Mutating a nanobody against a bacterial SDR family oxidoreductase

The target is a bacterial SDR family NAD(P)-dependent oxidoreductase, or possibly one domain of it.

Target sequence: MGKLDGKVALITGGAAGIGRQTALLFAKEGAKVVITDISEEEGHKVLQEIKEINKDALFVKHDVSKEEDWKNVVSETTLHCKMKCNS

Starting nanobody, numbered sequentially along its chain: QVQLQESGGGLVQAGGSLRLSCVASGRSFSDDHVVWFRQAPGKERKFVAAIFLTRPSYAESVKGRFTISRDNAKNTVHLQMNSLKPEDTAVYYCHSYRFFNSDDYWGKGTQVTVSS

Predicted starting complex, target first:
């Protein structure tokens, strides 16, 4: 059982660099990983990498400078959690 | 068993339009992230467009030309492709997933060929 089993981790800038490496490590440690990034192409690419380790993963396009994008990240993450808890 | 079926591909001249459809059976699409990818020969699969609930998003190369939409009553997602260019030639794949369900699905793809 990994150190993060049962946890949900949100990693901004998760489509490249340290963010990508962190997301992969957290997935390997059992976390359900939400990555955000402004680059949709790279974000969906990294999402598929994460899903090879832990299929409970999500990518949300996110410009960290925009408050509306933060609201979308929170709402998508919360909605998915409610759907799993109700099944 | 969940299955995804793409349709609407074909041969079209540059400047033309096609409308792709992705129909799901075995579960409702309404709570899924649905993503269109495309893959040209010898290239890696690339993101085209995605929709979750009513929020669409697009690759920069297709913005203003492609429109993704969903019809929950028919359990279908559409990709309207306008002003097509030869570089849009690819097999287009429908992909569907949810965060906590661990179930990812892929269609078999539909060929789009844009001639100059």

Every structure and binding outcome here comes from computation, not from experiment.

Step 1 makes S102D in the binder's CDR3, where the serine has a backbone hydrogen bond to target D56. Predicted affinity is essentially unchanged, so the starting sequence remains the working design. The aspartate forms a salt bridge with target K84 instead, perhaps an even trade.

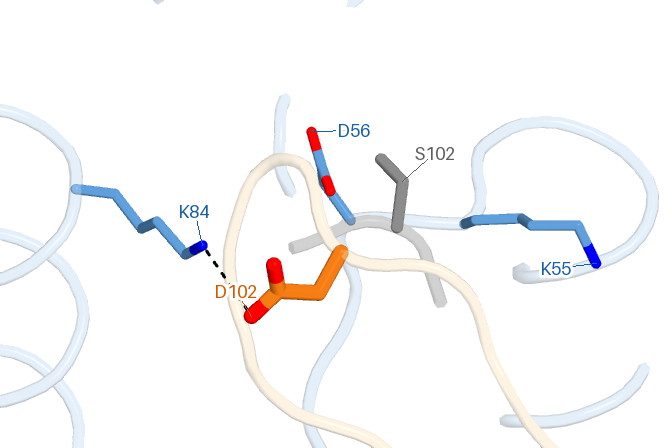
S102D beside target K55, D56 and K84, with the old side chain gray, the new one orange and target residues blue. In every panel, a dashed line is a polar contact in that particular model; the description keeps to bonds found in a majority of the models.

Step 2, R98G, removes a CDR3 side chain that only grazes target K51 and H80. The predicted effect is neutral, and the mutation is not kept. The arginine may contribute little, although the variant cannot be placed reliably on the target.

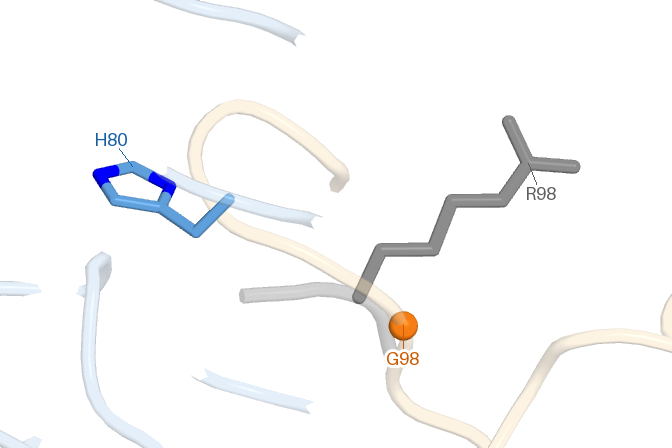
R98G beside target H80.

Step 3 tries N101D at a CDR3 residue that just brushes target D56. Predicted affinity is higher, and D101 enters the working design. It makes a backbone hydrogen bond to target D56, while binder R55 and R98 gain packing against target E76 and H80, respectively. Placing one acid near another is not obviously favorable, so the benefit may come from how the loop settles.

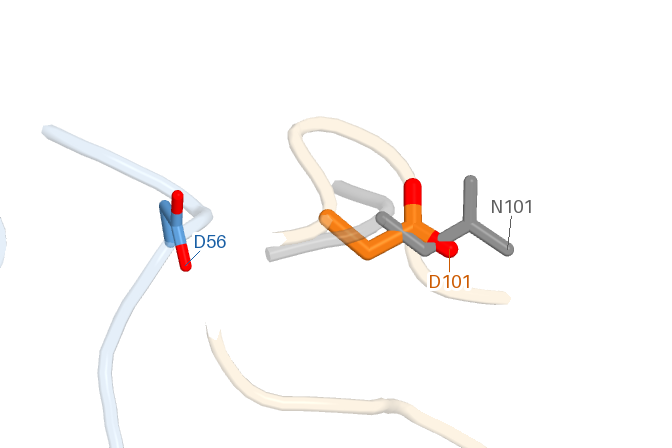
N101D beside target D56.

Step 4 is F52R+F99K. Binder F52, in CDR2, rests on target E76 and L79, while binder F99, in CDR3, nestles among target residues including V8, V33, V34, A57 and L58. The predicted effect is strongly negative, and both phenylalanines stay. No reliable pose emerges. Burying a lysine's charge among nonpolar groups is a plausible cost, but either mutation could be responsible.

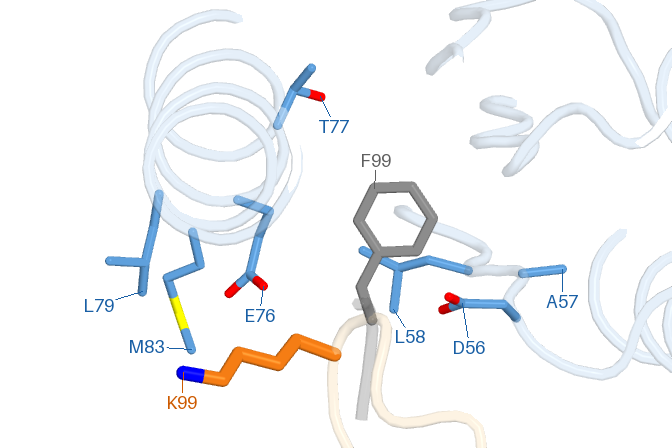
F99K with target D56, A57, L58, E76 and nearby residues.

Step 5 combines H33Y+Y97L+S102D. In CDR1, H33 lies against target L58; in CDR3, Y97 contacts target L47, K51 and L58, and S102 skims target K55. Predicted affinity is much lower, so the set is dropped, and its binding geometry is uncertain. Since S102D was neutral earlier, suspicion falls on the two changes in shape beside target L58.

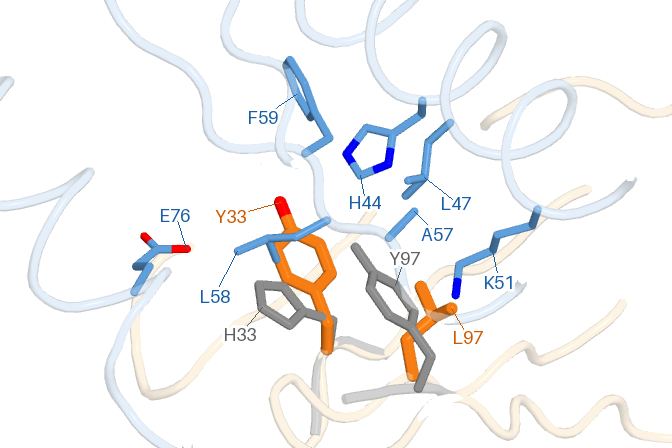
Y97L and H33Y overlaid on the earlier pose, near target L47, K51, L58 and F59.

Step 6 makes F100Q+D101N in CDR3. The F100 ring touches target V8, K32, H80, C81, K84 and C85, and both binder residues make backbone hydrogen bonds to target D56. The pair has a large negative predicted effect and is discarded. With no trustworthy pose, the cost of losing the ring cannot be separated from that of reversing step 3.

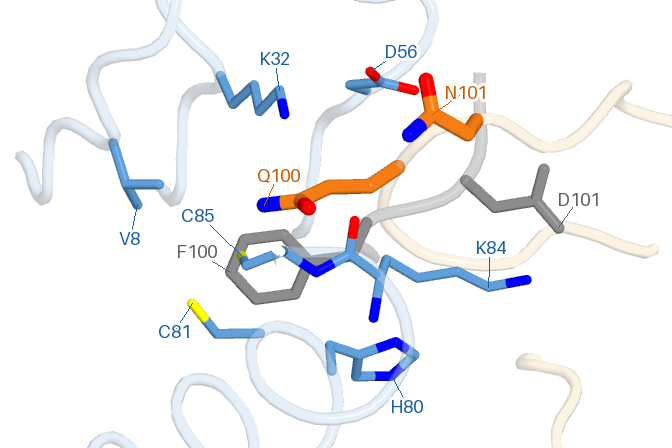
F100Q and D101N near target K32, D56, H80 and K84.

Step 7 changes CDR2 with F52Y+T54L. Binder F52 sits against target E76 and L79, whereas T54 has no lasting contact. The predicted effect is positive, and both mutations are carried forward. The pose shifts: Y52 hydrogen bonds to target E40 and H44, and L54 lies along target S75, E76 and L79, with a backbone hydrogen bond to E76. The added hydroxyl seems suited to its polar neighbors and the leucine to covering the helix, though neither is tested alone.

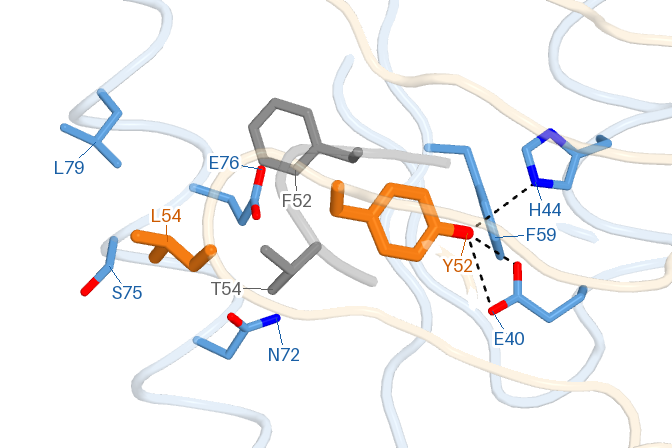
F52Y and T54L near target E40, H44, S75, E76 and L79.

Step 8 tries L54S+Y97H+F99L. Binder L54 covers that helix, Y97 contacts target H44, L47, K51 and L58 and hydrogen bonds to the backbone of target F59, and F99 fills the patch around target V34 and L58. Predicted affinity is far lower, and the working design stands. The model finds no dependable pose. All three side chains shrink, so lost packing is a reasonable guess.

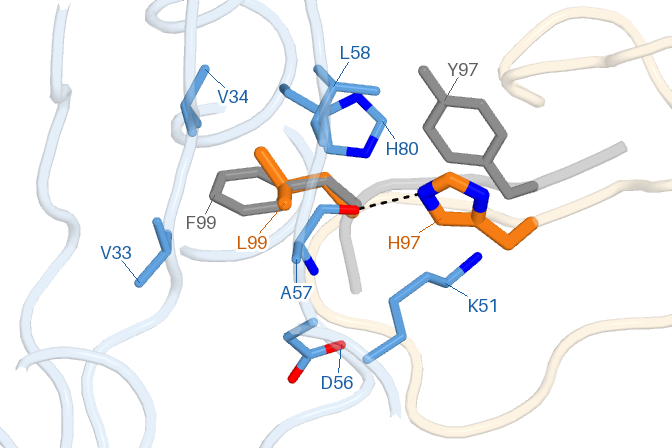
F99L and Y97H near target V34, K51, A57 and L58.

Step 9 makes R55H in CDR2, where the arginine forms a salt bridge with target D69 and leans on target N72. This mutation alone gives much lower predicted affinity and is rejected. The histidine makes no persistent contact, and binder Y97 loses its hydrogen bond to target F59. Shorter and mostly uncharged, histidine probably cannot reach and pair with the acid as arginine does.

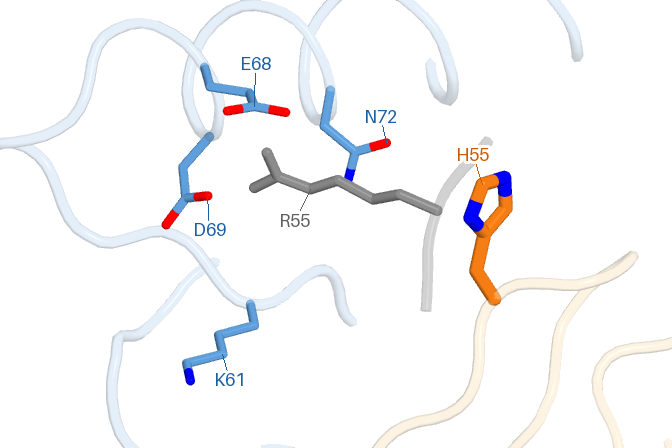
R55H with target K61, E68, D69 and N72.

Step 10 is R98E+F99K. Binder R98 now has a backbone hydrogen bond to target K51, and F99 supplements its packing with a main-chain hydrogen bond to target A57. The predicted effect is sharply negative, and neither is kept. The pose is unresolved, but the result echoes step 4, consistent with the patch disfavoring lysine. The charge reversal at binder position 98 may also matter.

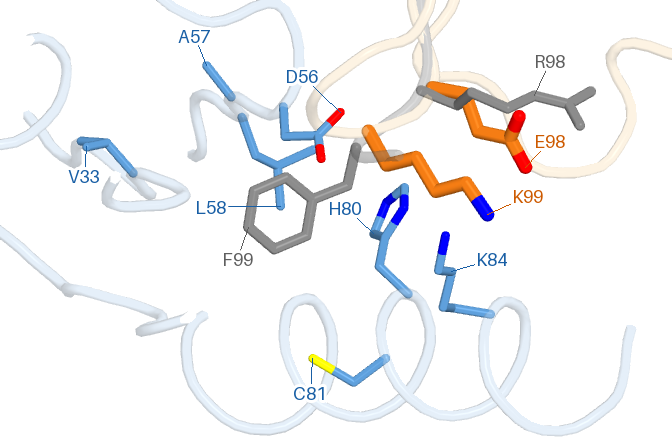
F99K and R98E overlaid on the earlier pose, near target V33, A57, L58 and H80.

Step 11, F100D, replaces the CDR3 ring that lies against target K32, H80, C81 and K84. Predicted affinity is lower, so F100 stays. The aspartate touches target K84 and makes a backbone hydrogen bond to target D56, but the ring's other contacts vanish. The nearby lysines apparently do not repay the loss of nonpolar surface.

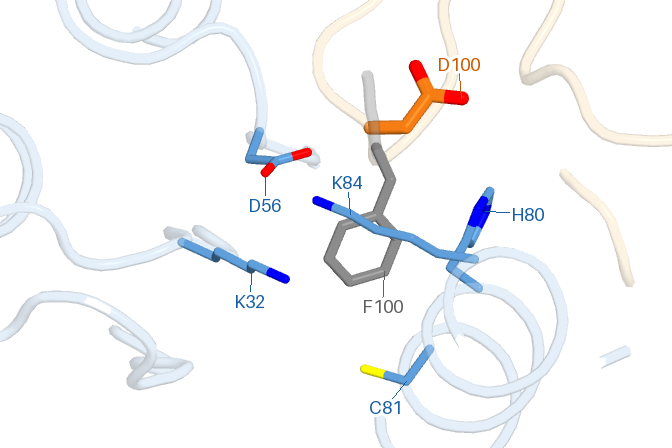
F100D with target K32, D56, H80, C81 and K84.

Step 12 combines L54Y+Y97K+F100Y. Binder L54 meets the target helix at S75, E76 and L79, Y97 lies by target L47, K51 and L58, and F100 by target K32 and C81. The predicted effect is heavily negative, and all three are dropped. No pose is convincing. A lysine facing target K51 could be repelled, and either tyrosine could crowd its site.

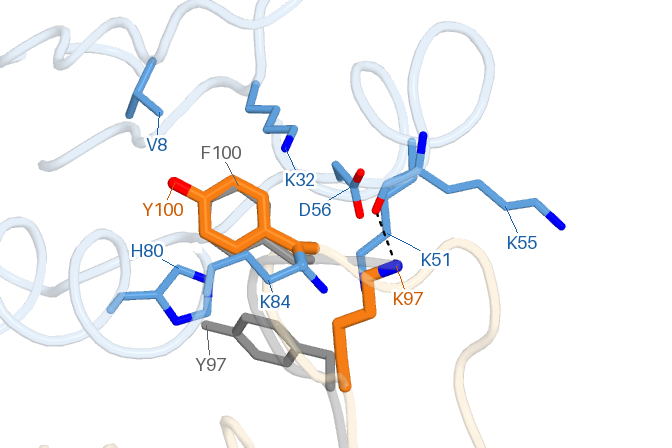
F100Y and Y97K near target K32, K51, D56 and K84.

Step 13 makes Y97W+R98Y+D104Y in CDR3. All three original residues contact target K51, with D104 forming a salt bridge to it and a hydrogen bond to target Q48. Predicted affinity comes out far lower, leaving the working design as it is. The variant's placement is doubtful, but added bulk and a lost charge pair are both possible causes.

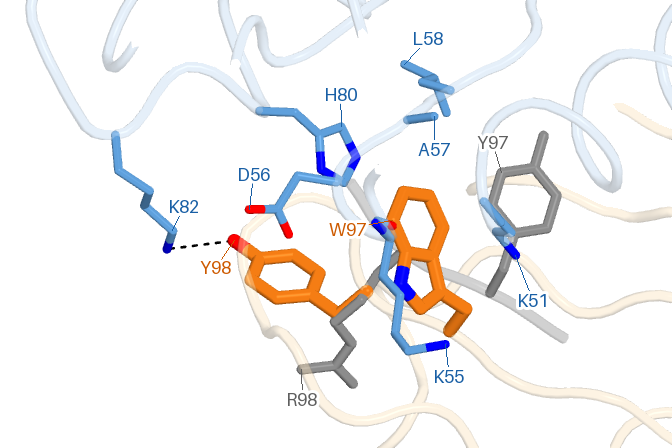
Y97W and R98Y near target K51, D56, L58 and H80.

Step 14 tries H33Y+L54T+D101N. Binder H33 now hydrogen bonds to target E76, H80 and the F59 backbone. Binder L54 covers the helix, and D101 has a salt bridge with target K84. The predicted effect is large and negative, so the set is abandoned. There is no reliable structure to inspect. Two mutations reverse parts of earlier gains, and tyrosine may not reproduce the histidine's hydrogen bonds.

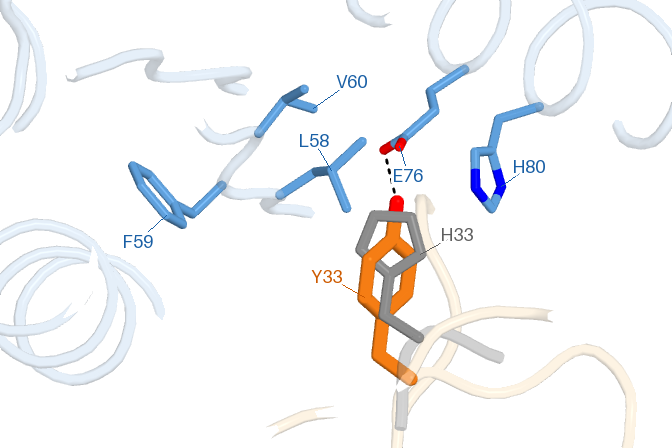
H33Y with target L58, F59, V60, E76 and H80.

Step 15 is Y97W+F99A+D104L. Binder Y97 bonds to the target F59 backbone, F99 occupies the nonpolar patch, and D104 pairs with target K51. Much lower predicted affinity rules the combination out. Its pose is uncertain, and each mutation removes something plausibly useful: a hydroxyl, a buried ring or a charge.

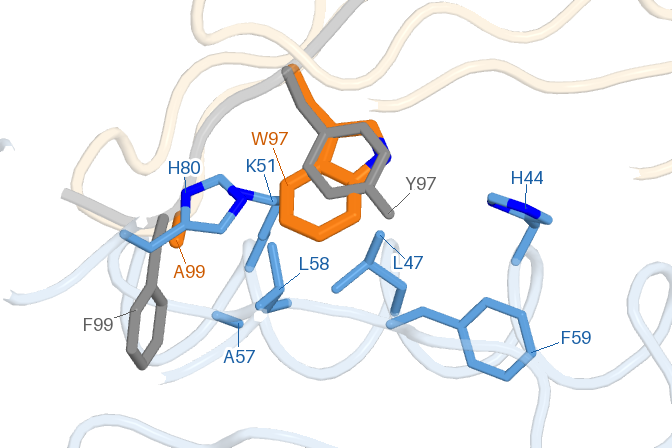
F99A and Y97W overlaid on the earlier pose, near target L47, K51, L58 and F59.

Step 16 tests F100Y alone, adding a hydroxyl to the ring that touches target K32, H80, C81 and K84. The predicted effect is strongly negative, and phenylalanine is retained. Tyrosine keeps only the H80 and K84 contacts, while binder V35 and F37 lose their packing against target H44. The hydroxyl may fit poorly enough to disturb distant parts of the interface.

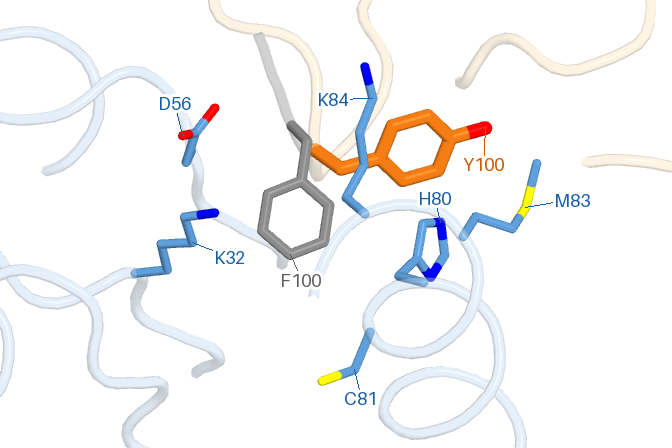
F100Y near target K32, H80, C81 and K84.

Step 17 combines L53I+Y58H+F100P. In CDR2, L53 contacts target E76, L79, H80 and M83, while Y58 has no stable partner. In CDR3, F100 still meets target K32, H80, C81 and K84. Predicted affinity is higher, and all three join the working design. I53 keeps a backbone hydrogen bond to target E76 and packs against L79 and H80, H58 grazes target E40, and P100 touches target K32, D56, K84 and C85. Proline may stiffen the loop while offering nonpolar surface without a polar tip, but the gain cannot be assigned to any one mutation.

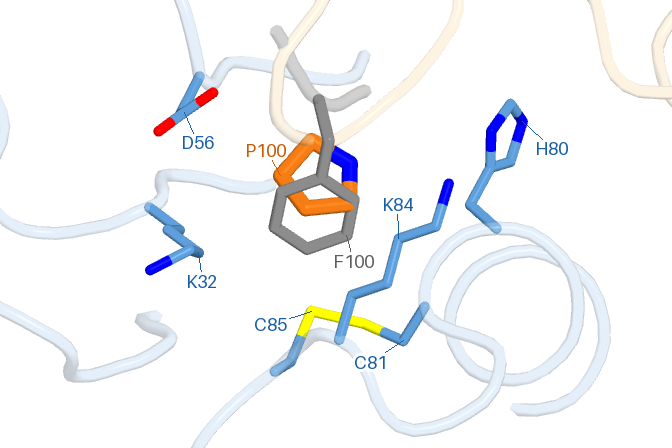
F100P near target K32, D56, K84 and C85.

Step 18 makes S102T in CDR3, where serine lightly touches target K51, K55 and D56. The predicted effect is negative, and serine stays. Threonine packs against target K55, and binder D101 no longer sits close to the like charge of target D56. These contacts do not explain the loss.

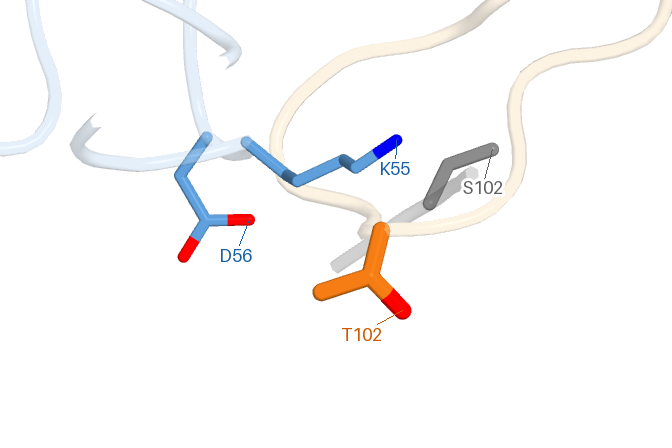
S102T beside target K55 and D56.

The best design is the one from step 17. It carries F52Y+L53I+T54L+Y58H+F100P+N101D, with a confidently modelled interface and much higher predicted affinity than the start.

Final sequence: QVQLQESGGGLVQAGGSLRLSCVASGRSFSDDHVVWFRQAPGKERKFVAAIYILRPSHAESVKGRFTISRDNAKNTVHLQMNSLKPEDTAVYYCHSYRFPDSDDYWGKGTQVTVSS

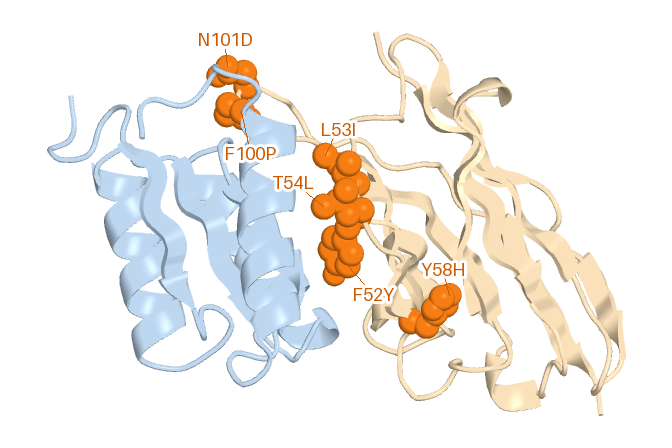
The whole final complex, with the target pale blue, the binder pale orange and the changed side chains as orange spheres.

The predictions favor a binder that centers CDR3 on the target surface around V34 and L58, with F99 in the nonpolar patch and Y97 alongside, bonding to the target F59 backbone. Binder H33 adds hydrogen bonds to target F59, E76 and H80. Every replacement of these three accompanies much lower predicted affinity, though always together with other mutations. In CDR2, the favored combination is Y52 facing target E40 and aliphatic residues at 53 and 54 against the target helix around L79.

Around that core, the predictions favor a long positive side chain at binder 55 to reach target D69 and an aspartate at binder 101, each supported by a single mutation. The pairing of binder D104 with target K51 also looks worth preserving. Binder position 100 accepts phenylalanine or, in the combination tested, proline. The predictions argue against aspartate or tyrosine there, histidine at 55 and threonine at 102, and, less directly, against charging or resizing the binder's aromatic residues at 97 and 99.